Replacing residues in a nanobody against a Bacillus protein

The target is Group-specific protein from Bacillus, or possibly one domain of it: MNNNILDIKIDEQKIEELFLEELRKRLDHIEHRKMFWDMKELCRQTCMSGNSIRENWFYDERFPKFKIDGKWYFSALEVEKFLLM

The starting nanobody, numbered sequentially along its chain: QVQLQESGGGLVQAGGSLRLSCAASAATISNYAMGWYRQAPGKERAAAAAALPNGYTVAADSVKGRFTISRDNAKNTVYLQMNSLKPEDTAVYYCAASYGGKPPYEYWGQGTQVTVSS

Folding the sequences together gives this model.
């Protein structure tokens, strides 16, 4: 008798329920705003000029930014966390 | 350089509303990000809301939809409208300013107590 088969089925259902709950939380956040901005959108969303962002945020080591194929992107949620520090 | 003075705190029943004011002097706030921070007894100070110089606003998840920060650059004043208040909103509320919106905030007021009774 392989009790692992029964345990696996119970664990899979519980894991699925937890995953669906976590997925719903993340989808709610996505529906409220764009998740990622390029520099133009960062300027538009914050109403800050590119110069102001470079002078005050961009080169700060704590400012969240990442690069894909030579272009800078910014997570909207992480930028908000930076602004609330 | 900029000097900040909070007002409007007090005792309020749960579900009630309160409006905090922060008067700035010695410098205009037009180039400053303005923020409201709060510190409950035994807890670390945390941001409640912030407003960038050009009007972008952010609120912490715990107060989103209930608290609204606003600024009136002509009056050199920042406000925090707090609605649907809960006992867990009880804290000392601080106004803060950062030039160009760069954290951490450099200038702080003395704080105003908000107490929400159940």
């Amino acid at each position: 008798m392989n009790n692992n088969i029964l345990d696996i089925k119970i664990d899979e259902q519980k894991i699925e329920e937890l995953f669906l709950e976590e997925l719903r939380k993340r989808l709610d956040h996505i529906e409220h705003r764009k998740m990622f901005w390029d520099m133009k959108e960062l300027c538009r969303q914050t109403c800050m000029s590119g110069n102001s962002i470079r002078e005050n945020w961009f080169y700060d080591e704590r400012f969240p930014k990442f690069k894909i194929d030579g272009k800078w992107y910014f997570s909207a949620l992480e930028v908000e966390k930076f602004l609330l520090m | 350089q900029v000097q900040l003075q909070e007002s409007g705190g007090g005792l309020v029943q749960a579900g009630g509303s309160l409006r905090l004011s922060c008067a700035a002097s010695a410098a205009t706030i037009s180039n400053y990000a303005m923020g409201w921070y709060r510190q409950a007894p035994g807890k670390e100070r945390a941001a409640a809301a912030a407003a960038l110089p050009n009007g972008y606003t952010v609120a912490a998840d715990s107060v989103k939809g209930r608290f609204t920060i606003s600024r009136d650059n002509a009056k050199n004043t920042v406000y925090l409208q707090m609605n649907s208040l809960k006992p867990e909103d009880t804290a000392v509320y601080y106004c803060a300013a950062s030039y160009g919106g760069k954290p951490p905030y450099e200038y702080w007021g003395q704080g105003t107590q908000v107490t929400v009774s159940s």

Nothing here is measured in a laboratory; every structure and outcome is a computed prediction.

Each step is compared with the reference, the best design so far. Binder Lys102, in CDR3, rests against target Asn56. Does the replacement K102I make a better predicted binder?

Result: No, a much worse one. No reliable binding arrangement emerges, suggesting that a short, branched hydrocarbon cannot stand in for lysine's long, charged chain.

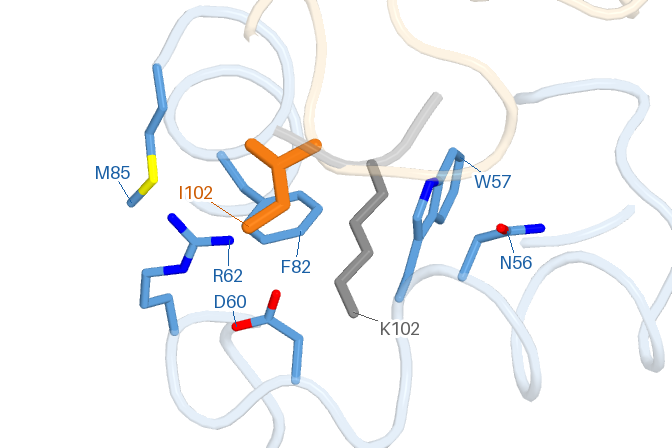
K102I laid onto the earlier pose near target Asn56 and Asp60, with the old side chain gray, the new one orange and target residues blue. Throughout, dashed lines are the polar contacts of just the one model drawn; the text goes by what most predictions agree on, which may be fewer bonds.

Next door, binder Pro103 hydrogen-bonds through its backbone to target Arg62 and touches Phe82 and Met85. Does P103R weaken predicted binding?

Result: No; it is about equally effective, and the reference stays. Arginine keeps the Arg62 bond, perhaps the essential feature, and adds hydrogen bonds to the target backbone at Phe82 and Leu83.

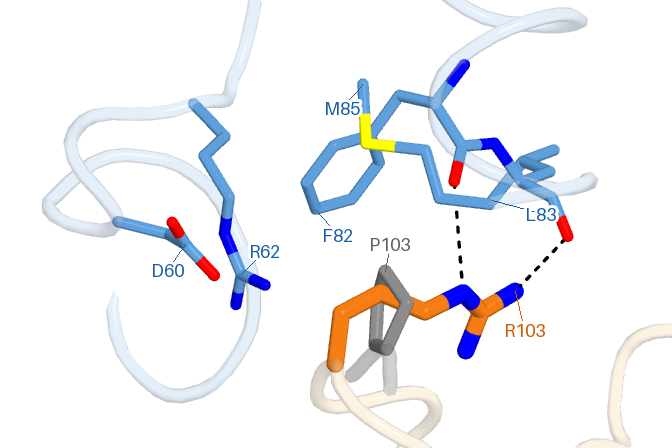
P103R with target Arg62, Phe82, Leu83 and Met85.

Return to binder Lys102, against target Asn56. Say whether K102L raises predicted binding.

Result: It doesn't; it lowers it sharply. Again the binder cannot be placed reliably, so the position probably needs more than hydrophobic bulk.

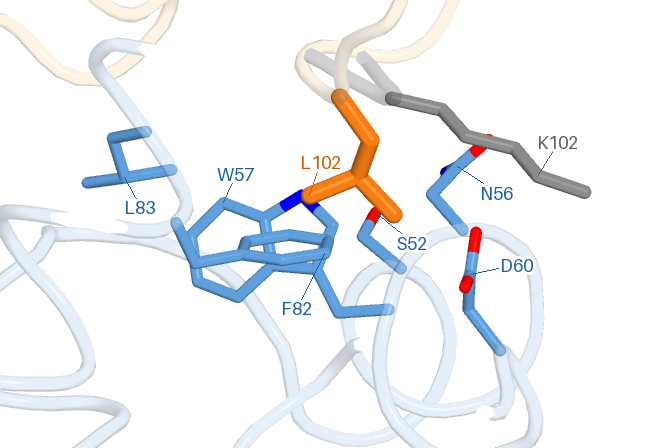
K102L laid onto the earlier pose near target Asn56, Trp57 and Asp60.

In CDR2, binder Tyr56 lies against target Gln45, Thr46 and Leu83 and hydrogen-bonds to Glu80. Does Y56D make a better predicted binder?

Result: No, a far worse one, with no dependable placement. Aspartate removes the ring's broad contact surface and may also repel Glu80.

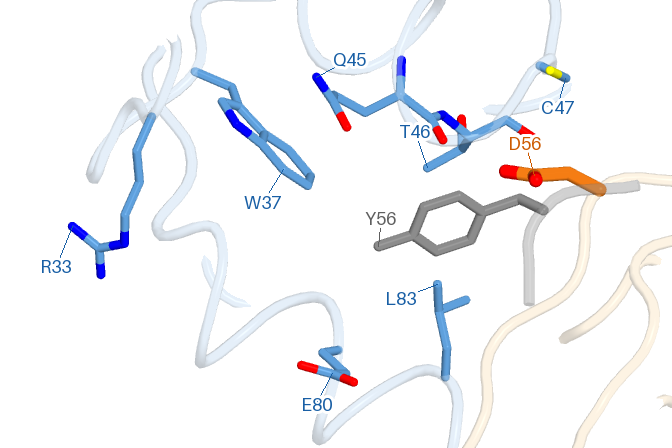
Y56D with target Gln45, Thr46, Glu80 and Leu83.

Binder Ala50, also in CDR2, only grazes target Leu83 and Leu84. Does A50F render the binder less effective in the prediction?

Result: Yes, much less. The ring reaches Leu83, but binder Tyr56 loses its contact there, so the added bulk probably crowds a useful neighbor.

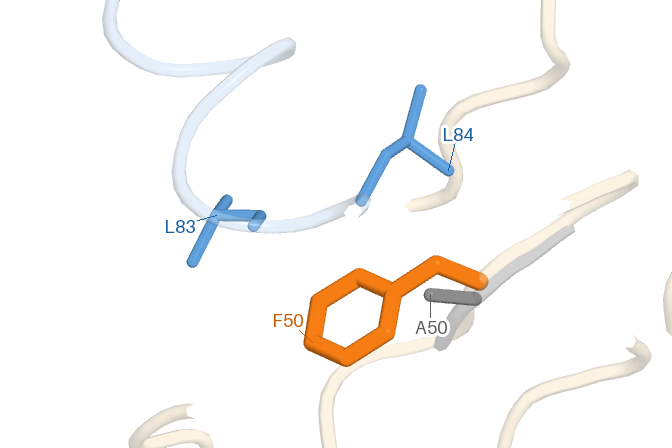
A50F with target Leu83 and Leu84.

In CDR3, binder Gly100 brushes target Met48, Asn56 and Trp57. Say whether G100K raises predicted binding.

Result: It does, and this design becomes the reference. Lysine settles against Met48 and Asn56, and its backbone takes over a hydrogen bond to Trp57 from binder Gly101. Its long chain plausibly suits this partly greasy, partly polar surface.

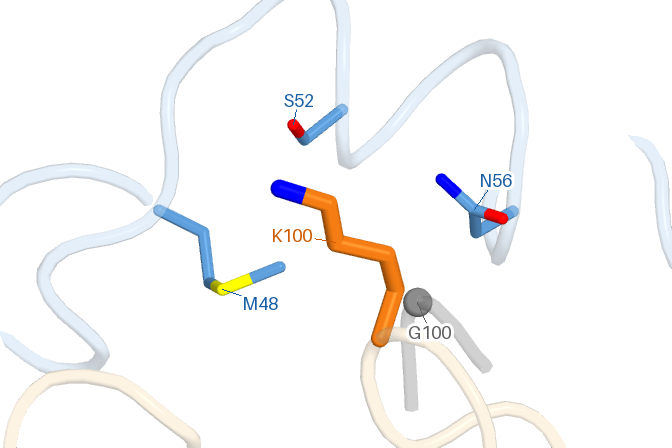
G100K with target Met48, Ser52 and Asn56.

Binder Pro103 still bonds to target Arg62 and touches Phe82 and Met85. Does P103F make a better predicted binder?

Result: No, a much worse one. The ring meets Phe82 and Leu83, but the binder shifts, losing the Arg62 bond and the contacts Lys100 had gained. A rigid ring may be harder to accommodate than flexible arginine.

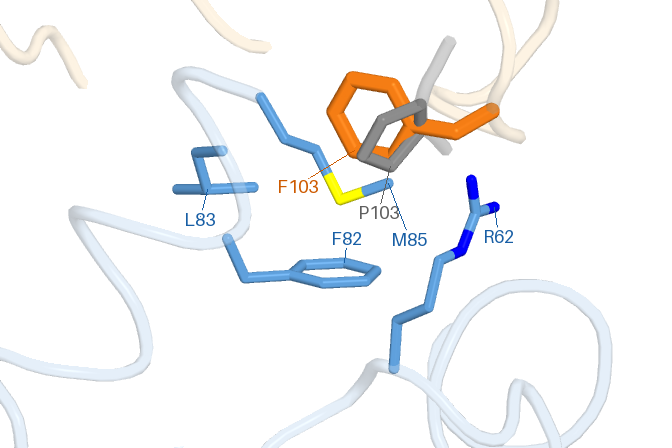
P103F with target Arg62, Phe82, Leu83 and Met85.

Binder Asn54, in CDR2, touches target Cys47 and hydrogen-bonds to its backbone. Does N54D weaken predicted binding?

Result: No, it strengthens it, and the reference now carries G100K and N54D. Aspartate gives up the bond and hardly reaches Cys47, so the contacts do not explain the gain.

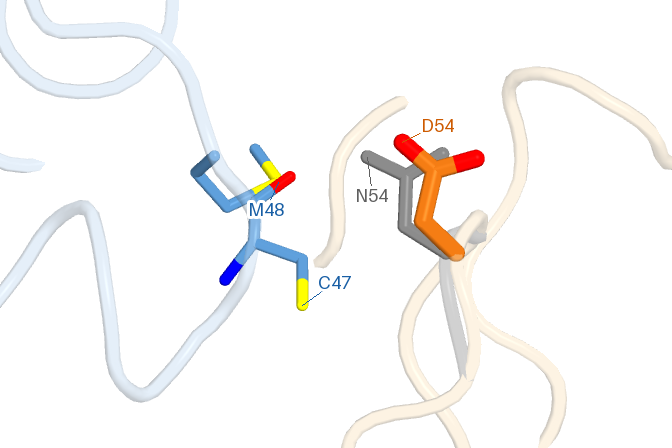
N54D with target Cys47 and Met48.

Binder Lys100 lies against target Met48 and Asn56, its backbone bonded to Trp57. Say whether K100I raises predicted binding.

Result: It doesn't; binding falls steeply, and no trustworthy complex forms. Isoleucine's branching or its lack of a polar tip may suit this loop poorly.

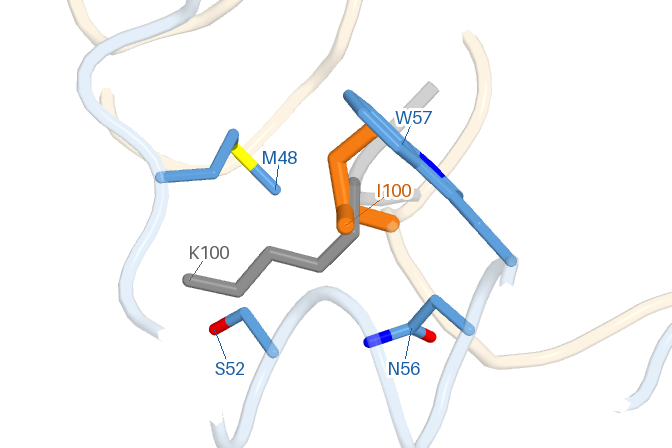
K100I laid onto the earlier pose near target Met48, Asn56 and Trp57.

Binder Gly101, in CDR3, makes only glancing contact with target Trp57, Phe82 and Leu83. Does G101F make a better predicted binder?

Result: Yes, it does, and G101F joins the reference. Phenylalanine rests on Met48 and bonds through its backbone to Trp57. Binder Leu52 also reaches Met48, and Lys102 bonds to the target's Asn56 backbone. Better hydrophobic cover of Met48 seems to outweigh the costs: binder Lys100 loses its side-chain contacts, Tyr56 loses its bond to target Glu80, and binder Asp61 approaches that like charge.

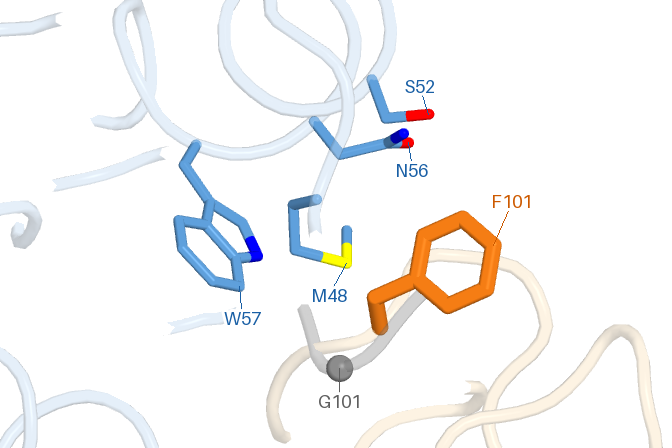
G101F with target Met48, Asn56 and Trp57.

Binder Val58, in CDR2, sits against target Glu80 and Leu84. Does V58A weaken predicted binding?

Result: No; it is about equally effective, and valine stays. Alanine reaches both residues, so a small side chain apparently suffices.

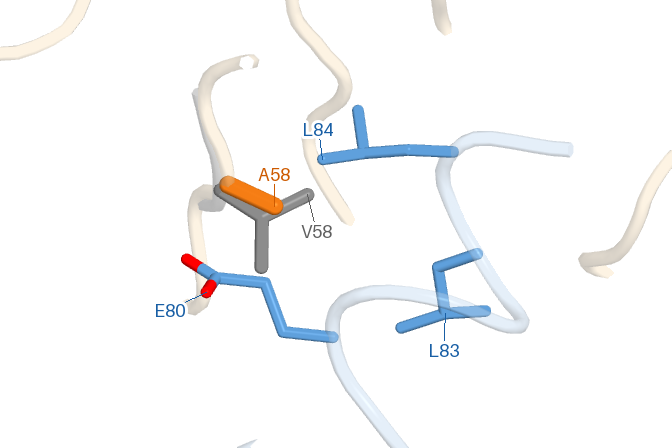
V58A with target Glu80, Leu83 and Leu84.

Binder Tyr56 now rests on target Thr46 and Leu83. Say whether Y56R raises predicted binding.

Result: It doesn't; it lowers it greatly. Arginine finds no lasting partner, the binder moves, and its Leu52 leaves target Met48. With both charges faring badly, the uncharged ring is probably what matters.

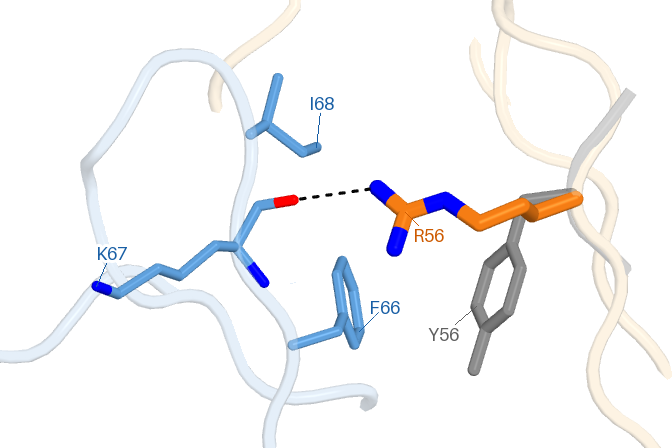
Y56R, with the old binder laid onto the new pose, near target Phe66, Lys67 and Ile68.

Binder Asp54 just skims target Cys47. Does D54S make a better predicted binder?

Result: No, a worse one. Serine touches Cys47 and bonds to the target's Thr46 backbone, while target Leu83 trades binder Leu52 for Val58. Asparagine and serine both make a hydrogen bond yet trail aspartate, so negative charge may count for more.

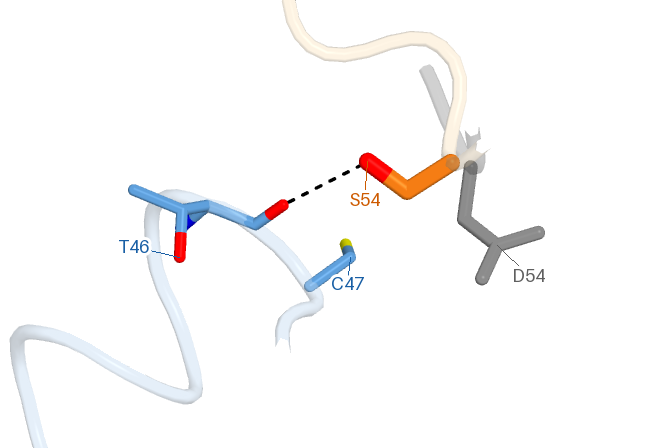
D54S with target Thr46 and Cys47.

Binder Lys102 now touches target Asn56, Trp57 and Phe82, bonds to the Asn56 backbone, and forms a salt bridge with Asp60 close to positively charged Arg62. Does K102R render the binder less effective in the prediction?

Result: Yes, far less. Arginine keeps the hydrogen bond and salt bridge but loses Trp57. That seems little for so large a drop; perhaps the site needs lysine's slim shape as well as its charge.

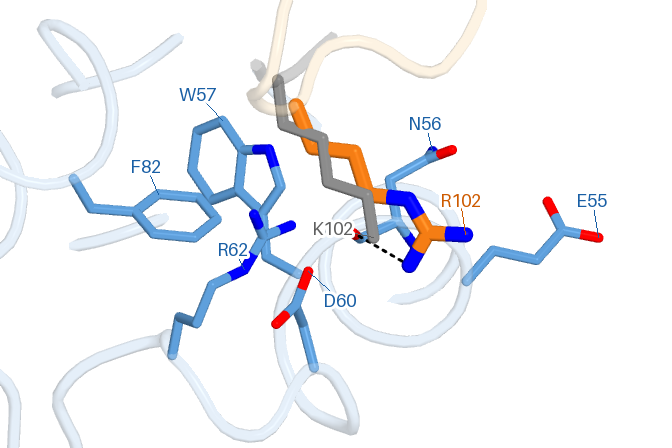
K102R with target Asn56, Trp57, Asp60, Arg62 and Phe82.

Binder Phe101 covers target Met48, its backbone bonded to Trp57. Say whether F101Y raises predicted binding.

Result: It doesn't; it lowers it sharply. Tyrosine keeps the Trp57 bond but lies against Phe82 and Leu83, bonding to the target backbone at Phe82 and Met85. Binder Leu52 loses Met48 too, and Lys102 loses its hydrogen bond. The hydroxyl probably draws the ring away from its better site.

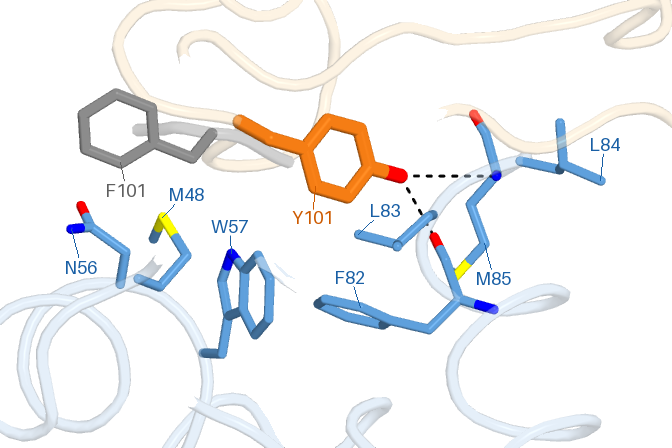
F101Y with target Met48, Trp57, Phe82, Leu83 and Met85.

Binder Tyr105, in CDR3, has only a faint contact with target Leu83. Does Y105F make a better predicted binder?

Result: No, it's much the same, and tyrosine stays. Phenylalanine is equally peripheral, suggesting that the hydroxyl contributes little.

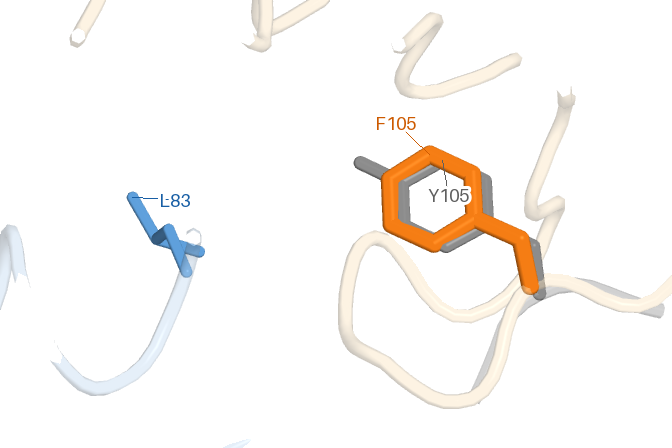
Y105F with target Leu83.

Binder Lys100 now only brushes target Asn56 and Trp57. Does K100L weaken predicted binding?

Result: Yes, greatly. Leucine makes only light contacts, while binder Leu52 loses target Met48 and Lys102 loses both Trp57 and its bond to Asn56. As with isoleucine, a branched hydrophobic chain may unsettle the loop.

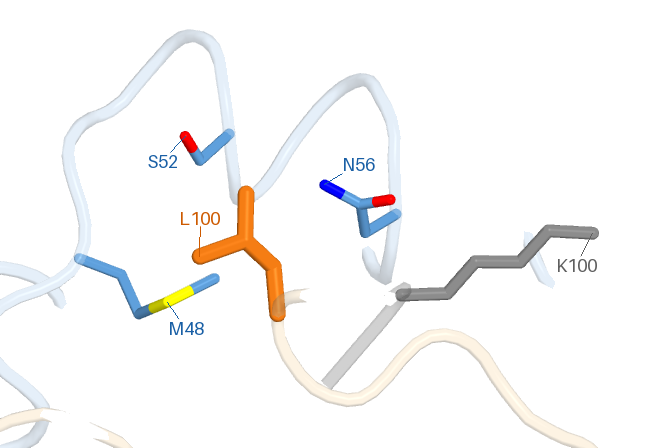
K100L, with the old binder laid onto the new pose, near target Met48, Ser52 and Asn56.

The best design carries N54D, G100K and G101F, and is predicted to bind far better than the start, with a confidently modelled interface: QVQLQESGGGLVQAGGSLRLSCAASAATISNYAMGWYRQAPGKERAAAAAALPDGYTVAADSVKGRFTISRDNAKNTVYLQMNSLKPEDTAVYYCAASYKFKPPYEYWGQGTQVTVSS

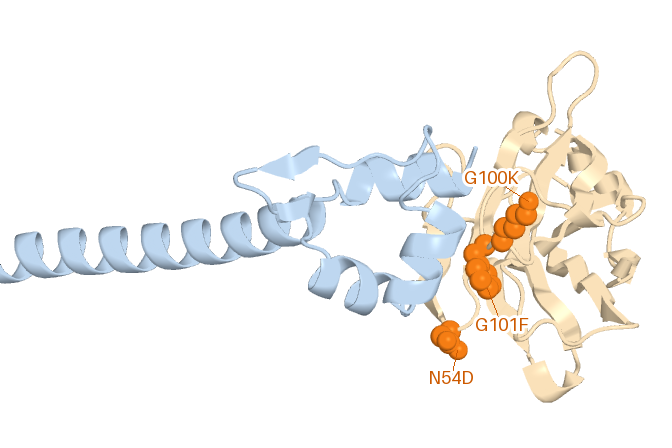
The final complex, with the target pale blue, the binder pale orange and the changed side chains as orange spheres.

What does this target want? The predictions favor hydrophobic cover for its Met48, Trp57, Leu83 and Leu84, supplied by binder Leu52, Tyr56, Phe101, Val58 and framework Ala47. They favor lysine specifically at binder position 102, beside target Asn56 and Asp60, and backbone hydrogen bonds from binder positions 101 and 103 to target Trp57 and Arg62. From the framework, Tyr37 bonds to the target's Met85 backbone and Lys64 pairs with its Glu80. Binder Asp54 and Lys100 are favored despite little direct contact, while positions 58 and 105 tolerate modest trimming.

In the binder, the predictions argue against phenylalanine at 50 or 103, charge at 56, branched hydrophobic residues at 100 or 102, arginine at 102 and tyrosine at 101. They give no automatic reward for extra hydrogen bonds, particularly when existing hydrophobic contacts are displaced.